The binder covers a patch of the Cervidpoxvirus IL-18 binding protein built mainly from strands and loops. The strands display tyrosines and valines, and a neighbouring loop adds a leucine and a proline, with polar and charged groups scattered among them.

Target sequence: MIKGILIFSIIYFTAVYGKNDCVKKRDLVIHVPTKQTEETILECRGTTYFKQYGYVYWIIGDNMLVNQADKNHYSENLQIPTKKTDCYNLPEAYLTLKNITEEMKHTKISCVLVDLKTPLKETIILQNIWDCFNTSSYSLP

The starting design is a 67-residue minibinder: GREELIQDIKDFLGFIAYNRINYTKWILDAAERGDLDRAKDLATTFDSHVRWLTYRIQQSIEKIKNL

Structures and binding effects alike are computed by a model rather than measured.

The binder meets this surface with two helices. On the first, F12 and F15 rest against target Y55, while Y18, Y23 and W26 follow the target loop from L116 to P119. On the second, S48, H49 and W52 gather around target Y57. Both chains have a tyrosine numbered 55, so watch which is meant. Each variant is made from, and compared with, the best design so far: the incumbent.

What do D41->E and T44->P do to the second helix?

Result: The variant scores level with the starting design, which stays. The longer E41 only grazes target K121, where D41 makes a salt bridge. P44 keeps the backbone hydrogen bond to target N63 but not the packing. New first-helix contacts with target D115 and L116 may compensate.

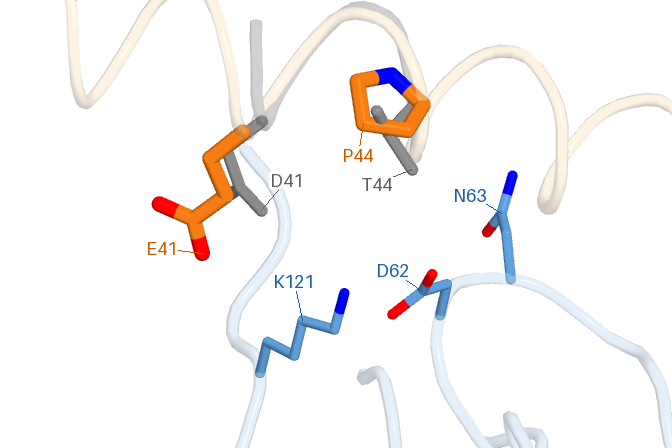
T44->P and D41->E beside target D62, N63 and K121, with old side chains gray, new ones orange and target residues blue. In every panel, a dashed line is a polar contact in that particular model; the description keeps to bonds found in a majority of the models.

How does the combination F12->L, F15->H, D47->N and Q59->K fare?

Result: It scores far below the incumbent. L12 loses steady contact with target Y55, and H15 offers target Y53 and Y55 a more polar ring. N47 still bonds to target N63, and K59 rests on target L78, so poorer nonpolar cover of the tyrosines is a plausible cause.

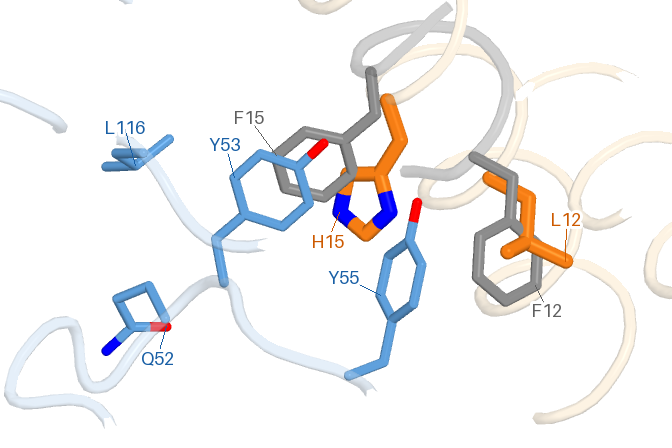
F15->H and F12->L near target Y53 and Y55.

What happens when Y18->L and W26->F shrink two aromatic side chains?

Result: This variant scores above the starting design and becomes the incumbent. Position 18 trades target L116 for Y53, and F26 still lies along target K117 and T118, though no longer on P119. Smaller nonpolar groups may fit these loops more comfortably.

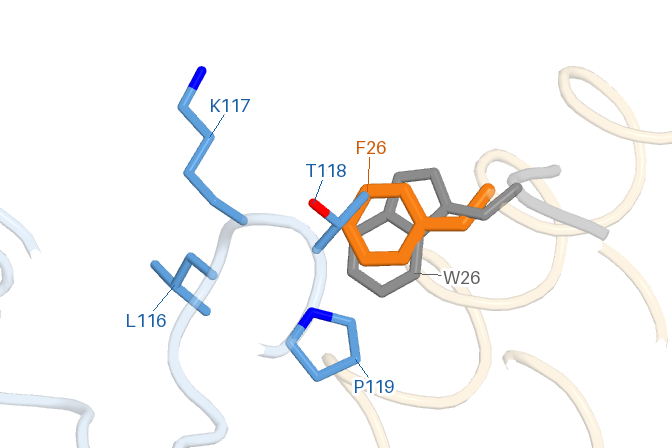
W26->F against the target loop from L116 to P119.

With those carried forward, what about F26->N and W52->V?

Result: The pair scores far below the incumbent, and the binder cannot be placed reliably. In the incumbent, W52 spans target Y55, Y57 and L65, while F26 covers target K117 and T118. Valine and asparagine probably cannot replace that much aromatic surface.

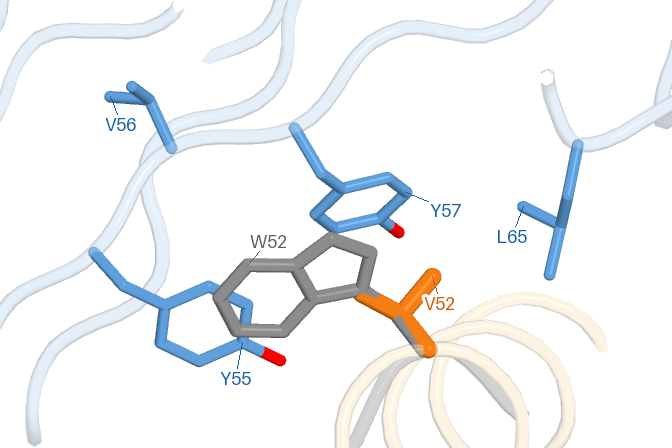
W52->V with target Y55, Y57 and L65.

Where do D11->K, N22->E, T45->I and S48->D leave the design?

Result: It scores above the incumbent, and all four substitutions are kept. K11 gains a hydrogen bond to target Y55, and I45 gives target P119 a more hydrophobic partner. D48 gives up serine's hydrogen bond to target Y57 but lies against both Y57 and I59, while position 22 still just brushes target L116. Binder H49 gains a hydrogen bond to target Y57, and binder N19 one to the backbone of target D115. Together these may outweigh losses that include the salt bridge from binder D41 to target K121.

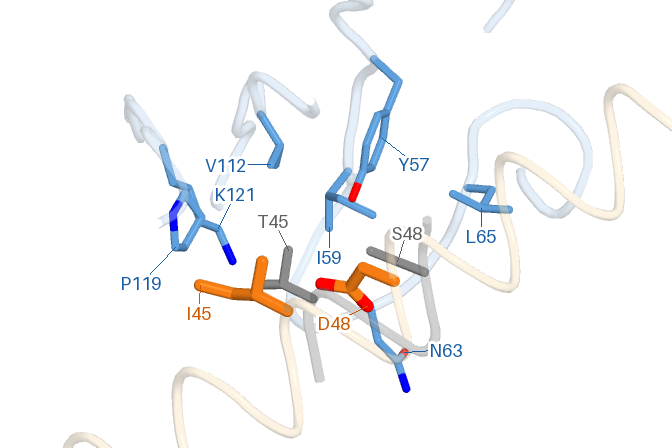
S48->D and T45->I among target Y57, I59, P119 and K121.

What follows from F12->Y, L18->I, N19->K and E22->D, all on the first helix?

Result: The variant scores far below the incumbent and has no dependable modelled position. Lysine may be unable to reproduce the bond from N19 to the backbone of target D115. Isoleucine, branched close to the helix, may also fit target Y53 and L116 less well than leucine.

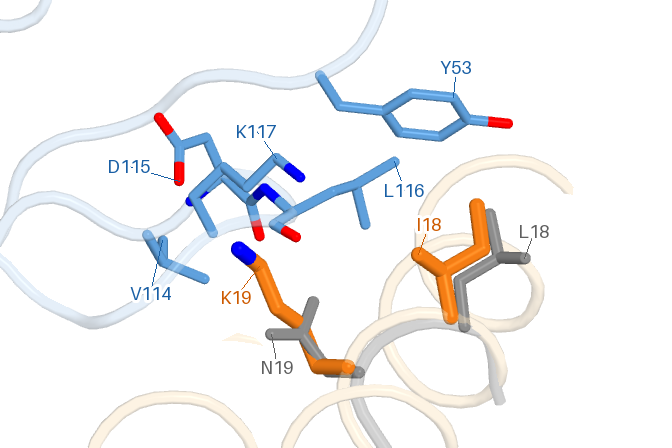
N19->K and L18->I, overlaid on the earlier design's pose, near target Y53, D115 and L116.

How do the neighbouring binder substitutions Y55->H and R56->Y perform?

Result: They score far below the incumbent. H55 keeps target N67 but lets go of L78, which binder Y56 now covers. The binder also shifts, losing the hydrogen bonds from H49 to target Y57 and from N19 to target D115. That displacement may matter more than the local exchange.

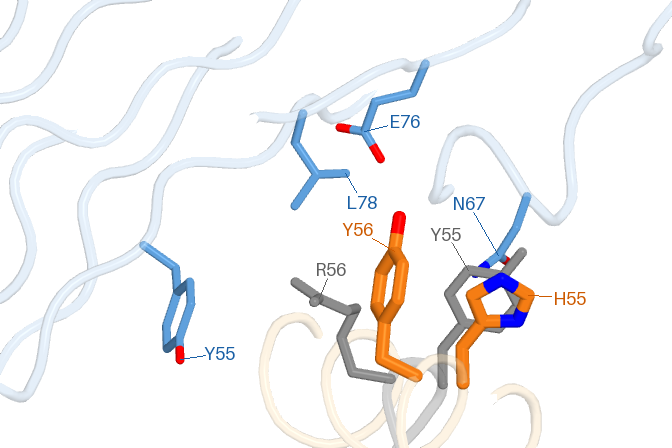
Binder Y55->H and R56->Y beside target N67, E76 and L78.

What is the effect of R51->K with K63->P?

Result: This design scores far below the incumbent. R51 hydrogen-bonds to the backbone of target N63, whereas lysine, despite its matching charge, only skims target L65 and Q68. The bonds to target Y57 and D115 disappear too. Binder position 63 has no steady contact before or after, but proline could distort the helix.

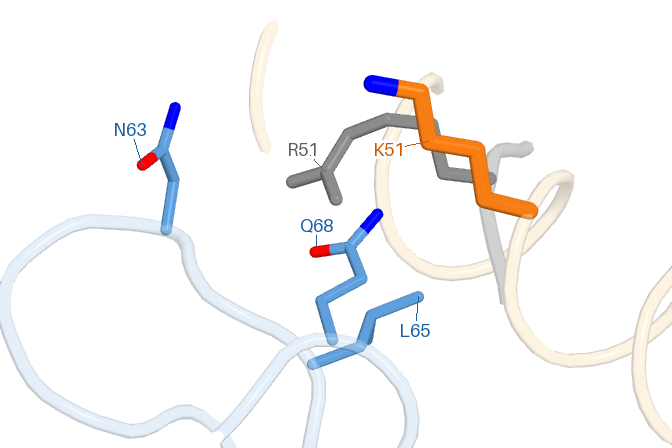
R51->K near target N63, L65 and Q68.

What comes of the larger side chains in N19->R and H49->W?

Result: The variant scores far below the incumbent, with no trustworthy arrangement of the complex. H49 both hydrogen-bonds to target Y57 and nestles against Y57 and V114, a site that may be too tight for tryptophan. Arginine may likewise overshoot the target D115 backbone that N19 reaches.

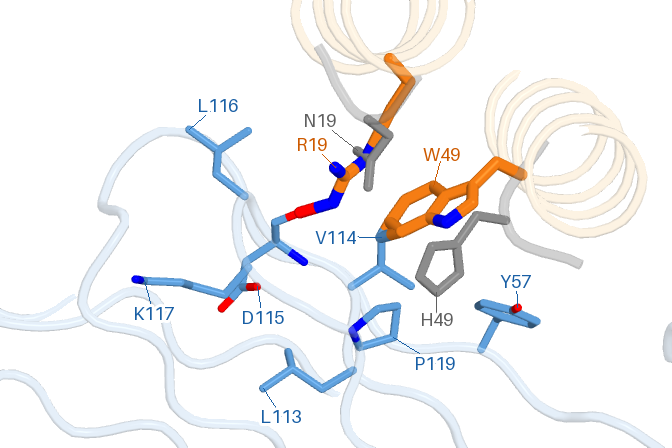
H49->W and N19->R around target Y57, V114 and D115.

And if the binder takes F15->Y, L18->K, D48->S and Y55->F?

Result: It scores far below the incumbent. Y15 retains target Y53 and Y55 but loses V114, D115 and L116. K18 keeps leucine's contacts while bringing a charge to a nonpolar spot, a possible penalty. S48 regains its hydrogen bond to target Y57 as binder H49 loses one, and F55 preserves the packing against target N67 and L78.

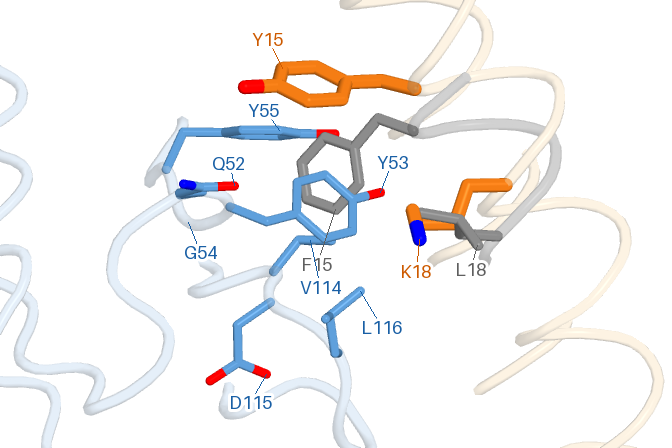
F15->Y and L18->K with target Y53, Y55 and L116.

How does removing two charges, through K11->L and D48->A, turn out?

Result: The new design scores far below the incumbent. Leucine cannot supply lysine's hydrogen bond to target Y55, and alanine hardly reaches target Y57 and I59. Binder F12 and F15 also lose packing, which suggests a looser fit despite some new contacts elsewhere.

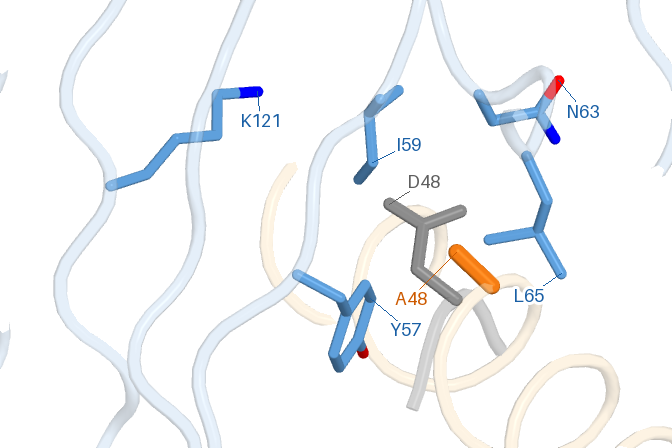
D48->A facing target Y57, I59, N63 and L65.

What about H49->S together with R51->L?

Result: These score far below the incumbent. S49 still touches target Y57 but lacks histidine's hydrogen bonds to it and its contact with target V114. Leucine's side chain has no donor for the backbone of target N63. Either loss could contribute, and new hydrogen bonds from binder N19 and I45 apparently do not compensate.

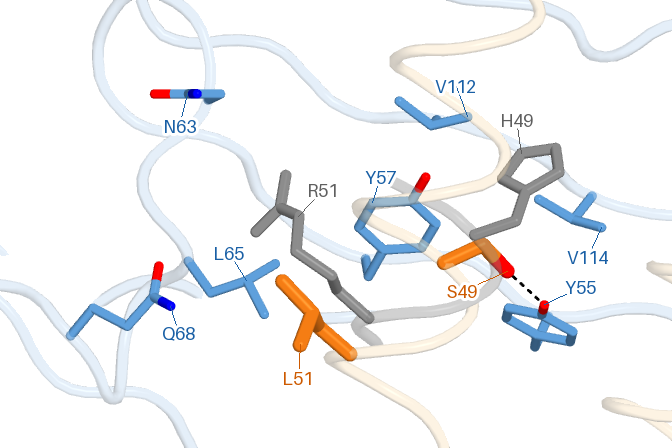
H49->S and R51->L beside target Y57, N63 and V114.

How does the binder respond to F12->N, F15->L, Y23->L and Y55->I?

Result: The variant scores far below the incumbent, and its placement is uncertain. Four aromatic rings go at once, including those covering target Y53, Y55, L78 and P119. The combined loss of packing is a likely cause, though no single substitution can be blamed.

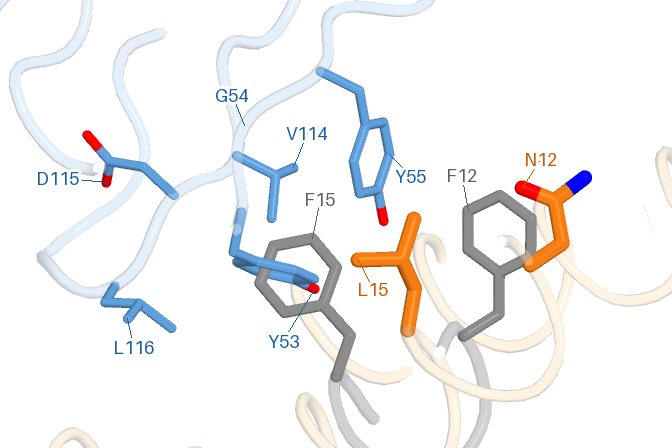
F15->L and F12->N near target Y53, Y55 and V114.

What does a pair of leucines, F15->L and N19->L, do?

Result: The pair scores above the incumbent and is carried forward. L15 holds target Y53 and Y55 while giving up V114, D115 and L116. L19 exchanges a hydrogen bond to the backbone of target D115 for nonpolar contact with V114. The leucines, which suit a helix well, may be sharing a patch that the phenylalanine previously spanned.

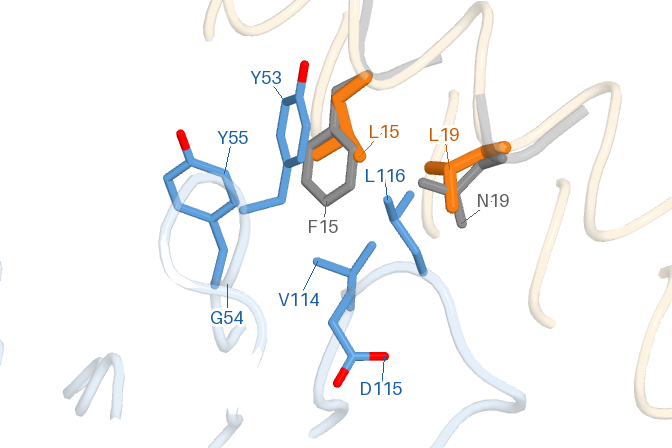
F15->L and N19->L with target Y53, Y55, V114 and D115.

From there, how do L19->R and F26->I compare?

Result: They score far below the incumbent, and no reliable complex emerges. Arginine puts a charge where leucine meets target V114, and isoleucine removes the flat ring along target K117 and T118. Both could plausibly unseat the first helix.

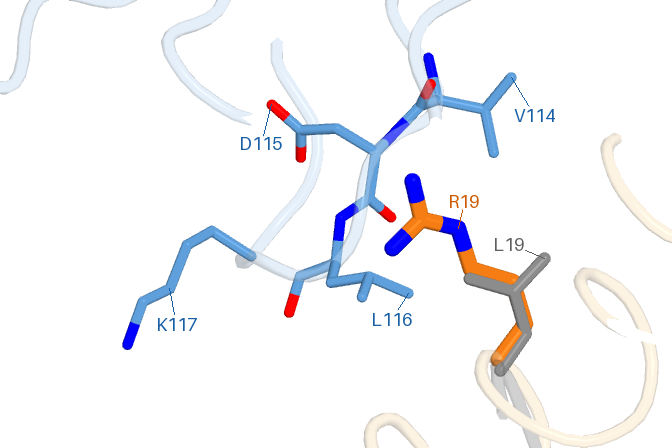
L19->R, overlaid on the earlier design's pose, beside target V114 through K117.

What happens with R38->Y, I45->G, D48->E and K63->A?

Result: The variant scores about even with the incumbent and is not adopted. Glycine surrenders most of isoleucine's contact with target P119. E48 may offset this, since it stays on target Y57 and I59 and reaches K121 for a salt bridge. Binder positions 38 and 63 have only glancing contacts to lose.

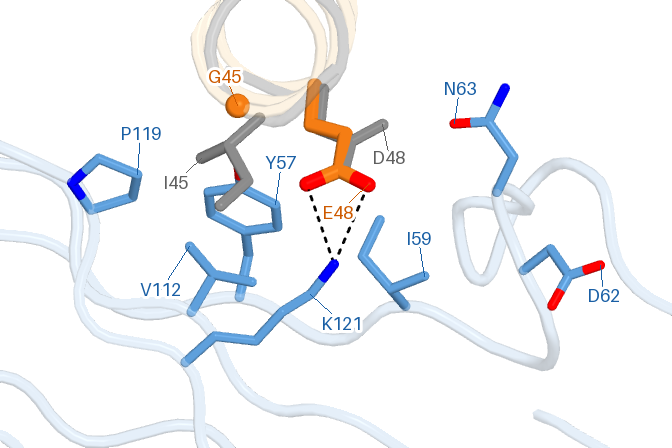
D48->E and I45->G among target Y57, I59, P119 and K121.

Where does the set K11->Y, F12->L, L15->K and H49->Y land?

Result: It scores far below the incumbent, without a convincing placement. In the incumbent, K11 now bonds to the backbone of target Q52, and F12 and L15 cover target Y55. A charge at position 15 may suit that surface poorly, and tyrosine may crowd histidine's site against target Y57 and V114.

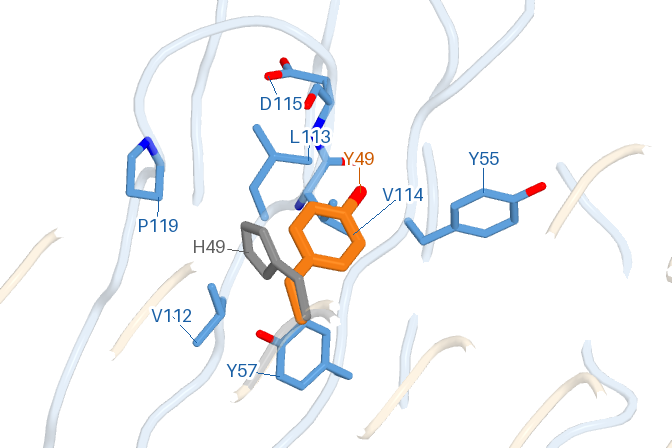
H49->Y, overlaid on the earlier design's pose, near target Y57 and V114.

How do four aliphatic replacements, E22->L, F26->L, I45->V and H49->V, fare?

Result: Together they score far below the incumbent, leaving the binder's position unresolved. Valine's side chain cannot hydrogen-bond to target Y57 as histidine's does, and L26 and V45 offer less surface to target K117 through P119. Hydrophobicity alone seems insufficient here.

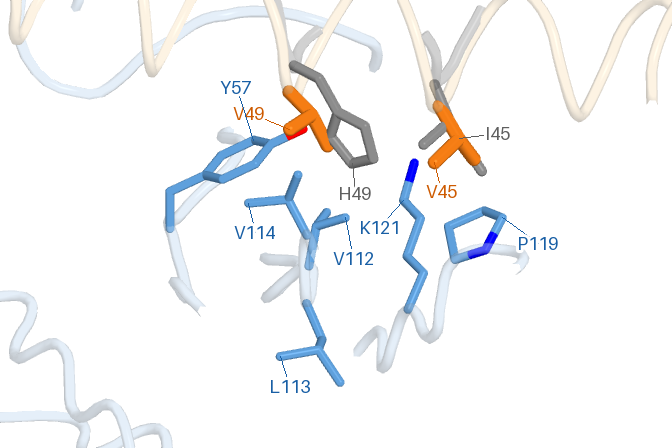
H49->V and I45->V, overlaid on the earlier design's pose, with target Y57, V114 and P119.

What do the small polar residues of F12->N and E22->S bring?

Result: This variant scores below the incumbent. N12 hydrogen-bonds to target Y55 in place of phenylalanine's packing, while S22, like the glutamate, only brushes target L116. The likelier cause is position 12, where a ring seems to serve better than a polar bond.

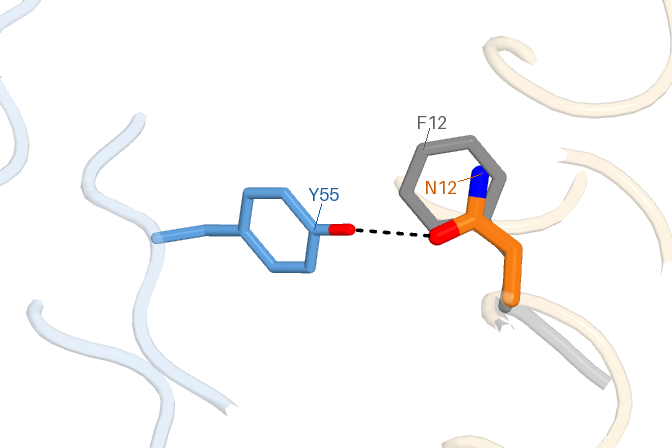
F12->N beside target Y55.

The best design overall comes from the F15->L and N19->L variant: GREELIQDIKKFLGLIALLRIEYTKFILDAAERGDLDRAKDLATIFDDHVRWLTYRIQQSIEKIKNL

It also carries D11->K, Y18->L, N22->E, W26->F, T45->I and S48->D. It scores far above the starting design, and its predicted interface is confident.

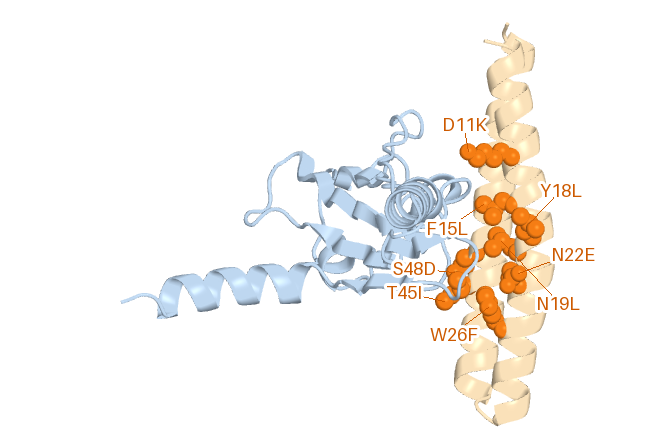
The whole final complex, with the target pale blue, the binder pale orange and side chains that differ from the start as orange spheres.

Because the substitutions come in groups, the preferences of individual positions are inferences. On the first helix, the predictions favor a nonpolar face: phenylalanine at 12 against target Y55, and leucines at 15, 18 and 19 across target Y53, Y55, V114 and L116. Binder Y23 and F26, joined by L42 and I45 from the second helix, cover the target loop from K117 to P119.

On the second helix, they favor packing combined with well-placed hydrogen bonds. That means histidine at 49 for target Y57, tryptophan at 52 across target Y55, Y57 and L65, arginine at 51 for the backbone of target N63, and tyrosine at 55 on target N67 and L78. Position 48 appears to accept aspartate or glutamate, both long enough to reach target I59.

The predictions argue against positive charge at 15, 18 or 19, alanine at 48, and giving up the rings at 12, 26 or 52. They also favor leaving binder H49, R51 and Y55 alone, since every variant that replaces one of them scores far below its incumbent.